The target is tRNA-specific adenosine deaminase.

Target sequence: MDKNNITETYDYHTTFIKSAMELAEHSPCIKKKVGAVLVEGGHIIATGHNGPPFGTYHCEEMALTTGCPRSIRGGCALSIHAEQNTILKALGSSLNLKGSTLYVTLSPCLPCARIIFGVGIAKVVYKDSYATYKQLAIEEGLNFLHAYGITVEKYDL

Starting minibinder: QDPLENMDKETFQELVELMLEILEGGYADEEYYGVSKKTLYNILDRIYDRMSEEDRERFRKILAQ

Predicted complex (target, then binder):
Amino acid sequence: MDKNNITETYDYHTTFIKSAMELAEHSPCIKKKVGAVLVEGGHIIATGHNGPPFGTYHCEEMALTTGCPRSIRGGCALSIHAEQNTILKALGSSLNLKGSTLYVTLSPCLPCARIIFGVGIAKVVYKDSYATYKQLAIEEGLNFLHAYGITVEKYDL
Amino acid sequence: QDPLENMDKETFQELVELMLEILEGGYADEEYYGVSKKTLYNILDRIYDRMSEEDRERFRKILAQ
Repeated sequence: MDKNNITETYDYHTTFIKSAMELAEHSPCIKKKVGAVLVEGGHIIATGHNGPPFGTYHCEEMALTTGCPRSIRGGCALSIHAEQNTILKALGSSLNLKGSTLYVTLSPCLPCARIIFGVGIAKVVYKDSYATYKQLAIEEGLNFLHAYGITVEKYDL
Repeated sequence: QDPLENMDKETFQELVELMLEILEGGYADEEYYGVSKKTLYNILDRIYDRMSEEDRERFRKILAQ
């Protein structure tokens, strides 16, 4: 907890990032578990975590036999990202996503960043760096979001 | 209002491709990865006339199963 001004405000970023972290723990992915919550008006309106389409494969079994689907079958390219699951759930409810804030445990990749922009999300708060995790020099997703006027904020617990 | 109305063509196509790939990949279980078949059908139905004829055919094949 931030000790600087505890008595005057709630730290909603801590609440929503912790919620996204708890959702990430439910991900079946053996490489990187990611969770997300979408917030509007101080309320969580959708949640999600990453994982493969159910009925296609089990991440643990595939890792022990043929390897992670992304390596041979392109399955990880078809894996549903936490942001994607969260946004699709919200779109299915016909919710207006304009002005909302996405809290995510890992910064978005470029394809997800395009979708985030396209649906009108105004702010992204993330915990860990995708580029650091993938050993990349550039945060392509964050750069896209910033260039298109979306507020991005790294939030360390 | 349609939240996809202001989406650029390339991003719209990527989202449609994602939804069709999920449906083509097998049955979805909400408990396992969150978004349901019913949710995806509802989205695709709402945007059907904006989809390419190629993507409409993919959706029709899914519905015929």

Every structure and binding effect described here is computed, and none has been measured.

Q: What does P3N/Y32D/N42S do to the starting design?

A: Predicted binding is about level, so the start remains the working design. Binder Pro3 rests on target Leu91, whereas Asn3 hydrogen-bonds to the backbone of target Leu97 and Val119. Binder Asp32 gives up the tyrosine's contact with target Pro28, and Ser42 only grazes the target. These changes may offset one another.

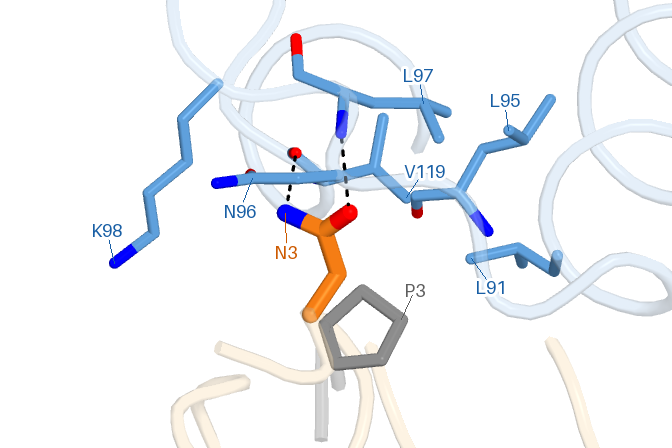
P3N beside target Leu91, Leu97 and Val119, with the old side chain gray, the new one orange and target residues blue. Each close-up shows one of several predicted models, with close polar atoms joined by dashes; only those that persist from model to model count as bonds in the text.

Q: How does E14Q/Y33S fare?

A: Again the prediction hardly moves, and neither substitution is kept. Binder Gln14 cannot form the glutamate's salt bridge to target Arg114. Binder Ser33 finds a hydrogen bond to target His49, which might compensate.

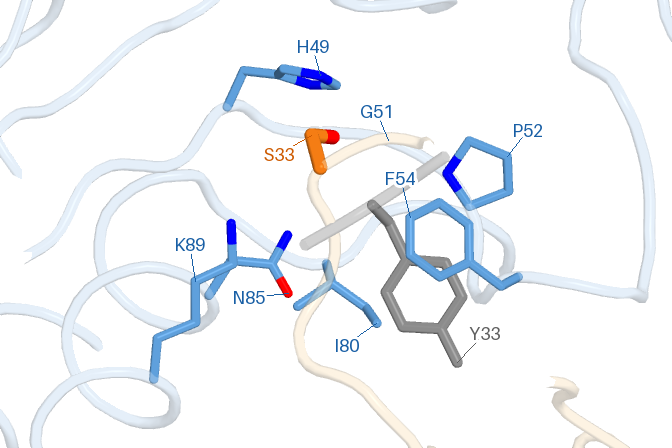
Y33S with target His49, Asn85 and Lys89.

Q: What follows from L4N/D29F, both in binder loops?

A: A large predicted loss rules the pair out. Beforehand, binder Leu4 brushes target Leu91 and Val119, and binder Asp29 lies against target Phe54. The variant cannot be placed reliably on the target, so there are no new contacts to explain the result.

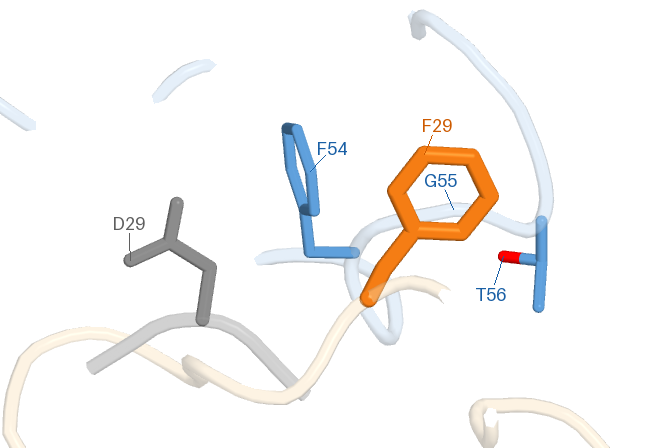
D29F near target Phe54, Gly55 and Thr56, with the variant laid onto the earlier design's pose.

Q: And T11I alone, in the binder's first helix?

A: It brings a large predicted gain and becomes the working design. Binder Thr11 touches target Ile115, while Ile11 settles against target Arg114, Phe117 and Gly118. Binder Pro3 also picks up target Val119. Isoleucine keeps threonine's branched shape but is longer and lacks the hydroxyl, which probably suits this largely nonpolar patch of target helix.

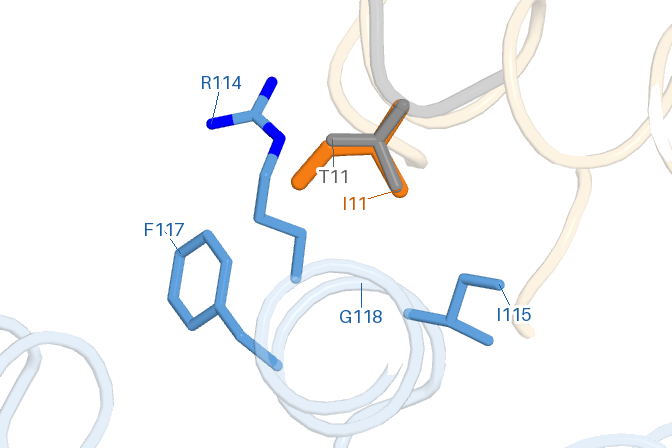
T11I among target Arg114, Ile115, Phe117 and Gly118.

Q: What happens when L4W/M7Y/L18Y introduces aromatic rings?

A: The predicted loss is large, and the working design stands. In it, binder Leu4 meets target Leu91, binder Met7 covers target Gly118 and Val119, and binder Leu18 lies on target Gln84 and Leu88. The rings may be too bulky for these sites, but the variant has no dependable pose and no single substitution can be blamed.

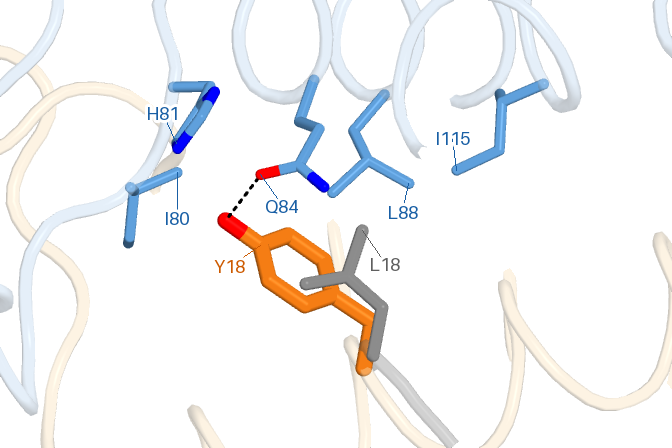
L18Y with target Gln84, Leu88 and Ile115.

Q: Where does Y27V/A28Y/R46H lead?

A: To a predicted loss, so it is set aside. From the binder's second helix, Arg46 hydrogen-bonds to target Ser94 and the backbone of target Leu91, while the shorter His46 holds no lasting contact. Binder Val27 stays marginal, and binder Tyr28 gains packing against target Pro53. The missing hydrogen bonds plausibly outweigh that addition.

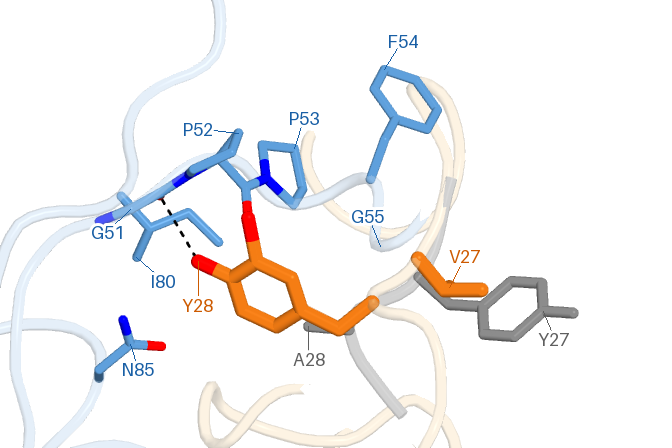
A28Y and Y27V near target Pro53, Phe54 and Gly55.

Q: What about leucines near the binder's N-terminus, P3L/M7L?

A: This step is dropped after a large predicted loss. Binder Leu3 adds contact with target Leu97, but binder Leu7 no longer covers target Gly118. Binder Ile11 also leaves target Phe117, and binder Leu40 leaves target Leu88. Replacing a rigid proline and a flexible methionine may shift how both helices sit.

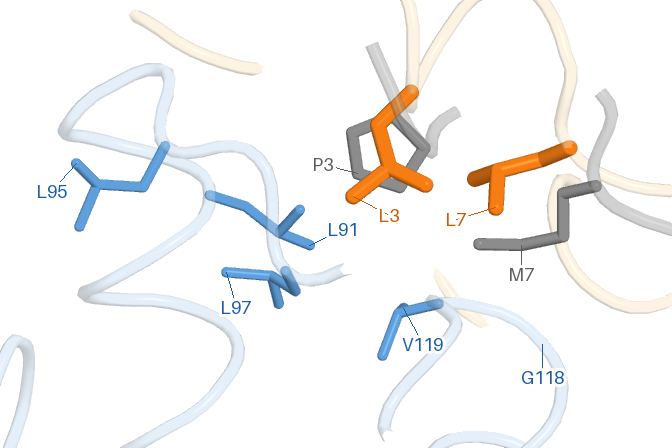
P3L and M7L with target Leu91, Leu97, Gly118 and Val119.

Q: How does the prediction respond to L18E/Y32F?

A: With a loss, and the pair is discarded. Binder Glu18 hydrogen-bonds to target Gln84 but forfeits the leucine's packing there and on target Leu88. A charge beside that nonpolar surface is likely costly, although binder Phe32 also loses the tyrosine's contact with target Gly55.

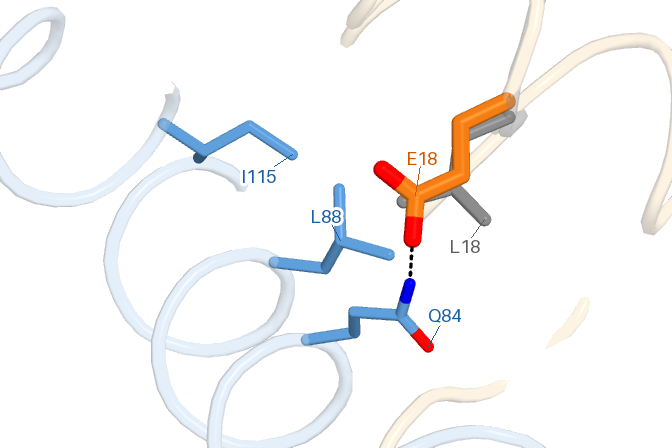
L18E beside target Gln84, Leu88 and Ile115.

Q: What comes of I11T/E30S?

A: A predicted loss results, so binder Ile11 stays. Threonine there touches target Arg114 and Ile115 but misses Phe117 and Gly118, and binder Pro3, Leu4 and Met7 all shed contacts. Binder Ser30 also lets go of target Gly55. The pattern agrees with the earlier step that changed position 11 alone.

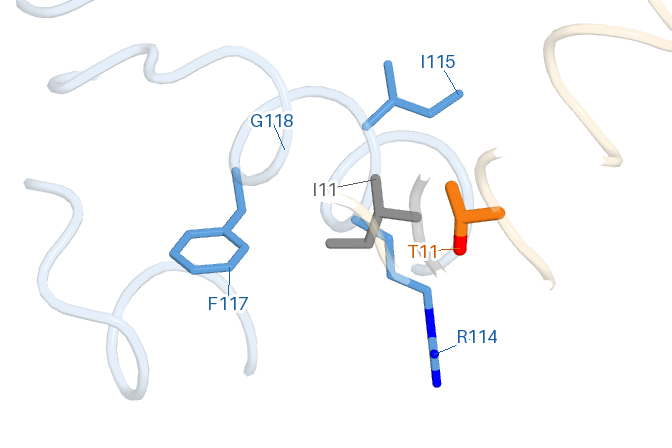
I11T with target Arg114, Ile115 and Phe117.

Q: Suppose the substitutions are E10M/E14R/Y33F?

A: They produce a large predicted loss and are not kept. Binder Glu10 and Glu14 both form salt bridges with target Arg114. The methionine falls out of contact, and the new arginine puts positive charge beside positive charge. Binder Phe33 preserves the tyrosine's contacts, making the altered charges the likelier cause.

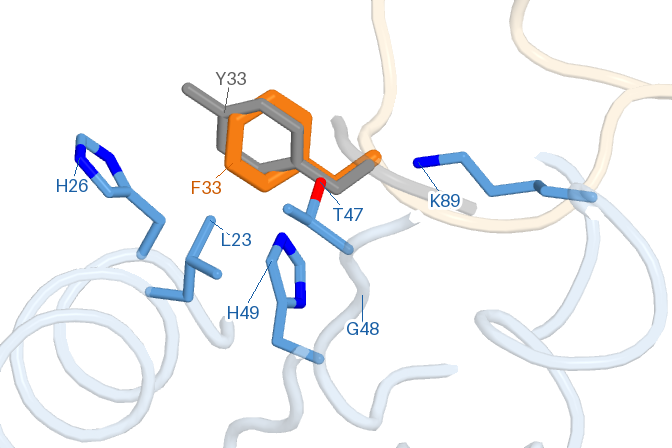
Y33F among target Leu23, His26, His49 and Lys89.

Q: What is the effect of E30R/Y32D, in the loop between the binder's helices?

A: There is a predicted gain, and both substitutions enter the working design. Binder Glu30 and Tyr32 lean on target Gly55, yet neither replacement keeps a stable contact with the target. The contacts do not explain this result.

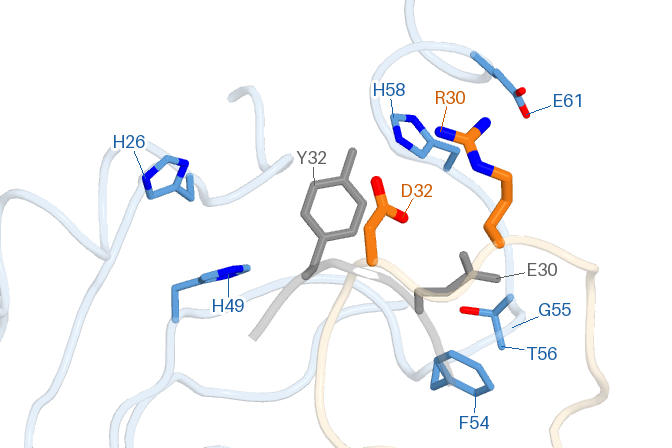
Y32D and E30R near target Phe54, Gly55 and Glu61.

Q: How does I11E/T39H compare?

A: It shows a predicted loss and goes no further. Binder Glu11 forms a salt bridge with target Arg114, and binder His39 hydrogen-bonds to target Ser93. However, the isoleucine's packing on target Phe117 and Gly118 disappears, and binder Pro3 and Leu4 leave target Leu91. The new polar contacts apparently do not repay the lost nonpolar ones.

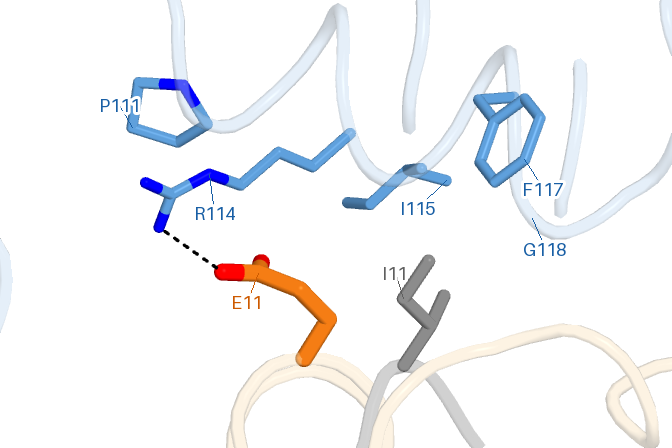
I11E beside target Arg114, Phe117 and Gly118.

Q: What do the aromatic exchanges Y33F/Y48W bring?

A: A predicted gain, which makes this the working design. With the loop now altered, binder Tyr33 only skims the target, whereas Phe33 nestles against target Pro52, Phe54 and Ile80. Binder Arg30 reaches target Pro52, though binder Ile22 slips off target Ile80. Losing the hydroxyl probably suits this nonpolar site, which differs from the one the ring occupied earlier. Binder position 48 has no regular contact before or after, but an indirect contribution remains possible.

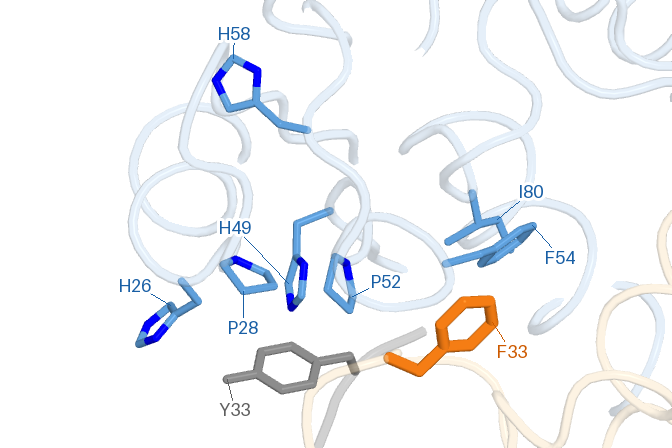
Y33F with target Pro52, Phe54 and Ile80.

Q: What does E5D/M19V/G34Q change?

A: All three are carried forward on a predicted gain. Binder Gly34 scarcely meets the target, but Gln34 hydrogen-bonds to target His49 and to the backbone of His49 and Gly51, and rests on target Asn85. Binder Asp5 stays off the interface, and binder Val19 retains little of the methionine's contact with target Leu88. The glutamine, whose amide both donates and accepts hydrogen bonds, is the likeliest contributor, though it is not tested alone.

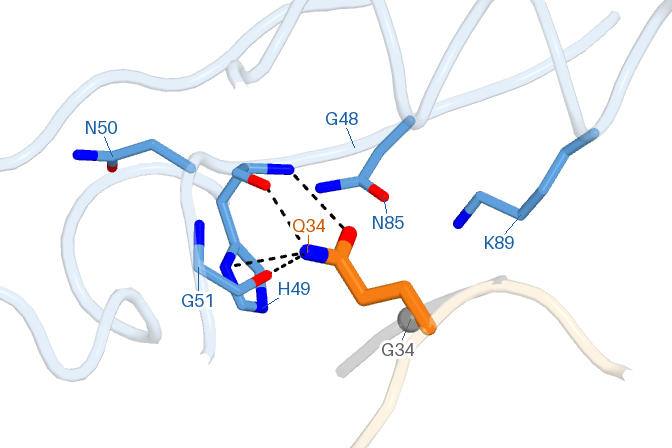
G34Q among target His49, Gly51 and Asn85.

Q: And D2E/N42Y?

A: The pair is rejected with a large predicted loss. Binder Asn42 hydrogen-bonds to the backbone of target Gly92, while Tyr42 bonds to target Ser94 instead. Binder Ile43 comes off target Gly92, and binder Pro3 off target Lys98. The ring may crowd a close approach to the glycine, although binder Glu2 also loses the aspartate's faint touch on target Asn96.

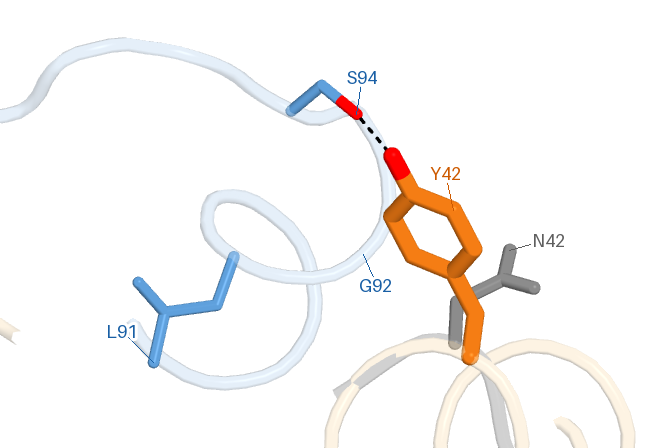
N42Y near target Leu91, Gly92 and Ser94, with the old binder laid onto the new pose.

Q: What does E14H do by itself?

A: It gives a predicted loss, so the glutamate remains. Binder His14 lies against target Pro111 and Ile115 but lacks the salt bridge to target Arg114. That pairing seems useful here, though its removal was tolerated in E14Q/Y33S, with a different replacement in an earlier design.

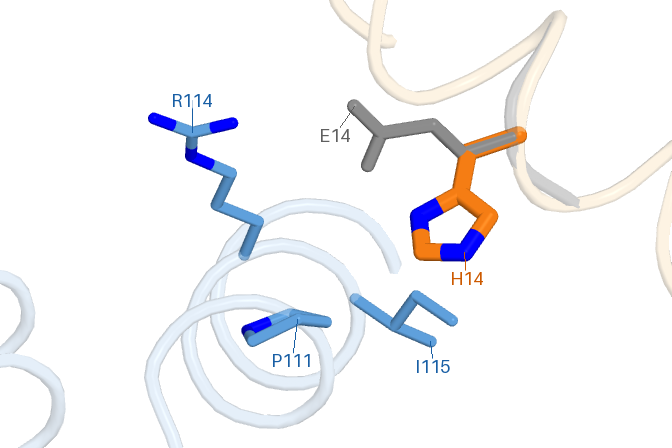
E14H with target Pro111, Arg114 and Ile115.

Q: How does I11F/R30Q turn out?

A: As a large predicted loss, leaving the working design unchanged. Binder Phe11 keeps target Arg114 and Phe117 and reaches target Phe144. Binder position 30 moves from target Pro52 to Phe54, and binder Gln34 adds contacts with target Gly48 and Lys89. These contacts do not account for the loss; strain from the larger ring is one possibility.

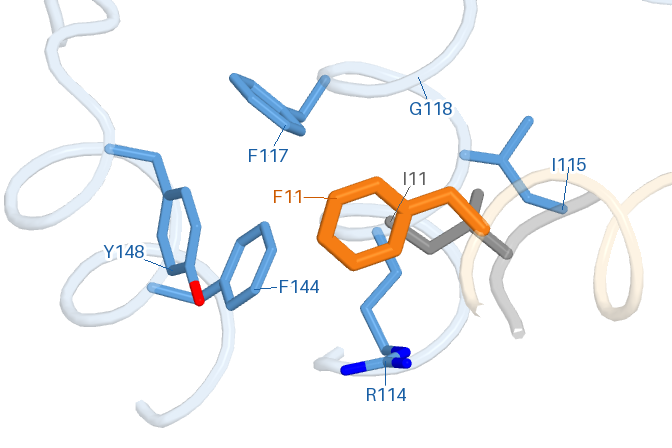
I11F among target Arg114, Phe117 and Phe144.

The best design overall carries E5D/T11I/M19V/E30R/Y32D/Y33F/G34Q/Y48W. It shows a large predicted gain over the start, and its interface is modelled with confidence.

Final sequence: QDPLDNMDKEIFQELVELVLEILEGGYADREDFQVSKKTLYNILDRIWDRMSEEDRERFRKILAQ

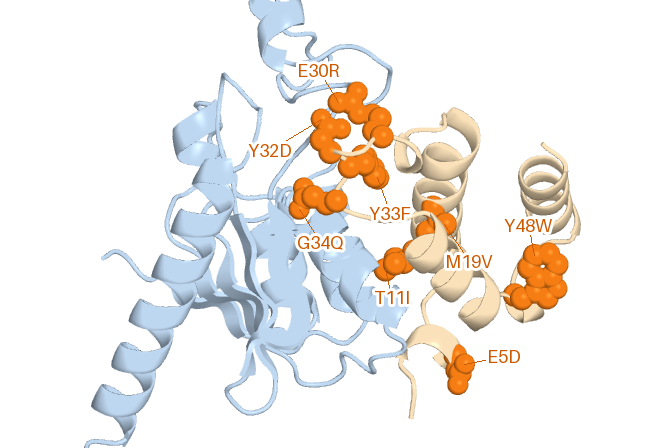
The whole final complex, with the target pale blue, the binder pale orange and side chains that differ from the start as orange spheres.

On the binder's first helix, the predictions favor a medium-sized nonpolar residue at position 11, against target Arg114 and Phe117. Isoleucine there is the best-supported choice, since it gains on its own. They also favor glutamates at binder positions 10 and 14 to pair with target Arg114, and leucine at 18 against target Gln84 and Leu88. Just ahead of the helix, binder Pro3, Leu4 and Met7 cover the surface around target Leu91 and Val119.

Elsewhere the evidence comes from combined substitutions. In the binder's central loop, it points to Phe33 against target Pro52 and Ile80, and to Gln34 for hydrogen bonds around target His49. The binder's second helix is favored with Asn42 and Arg46 bonding to the target backbone near Gly92, and with binder Ile43 packed alongside.

The predictions disfavor variants that put aromatic bulk at binder positions 11, 18 or 42, a charge at 11 or 18, or a positive residue opposite target Arg114. Added contacts alone are a poor guide, especially when existing packing is given up to make them.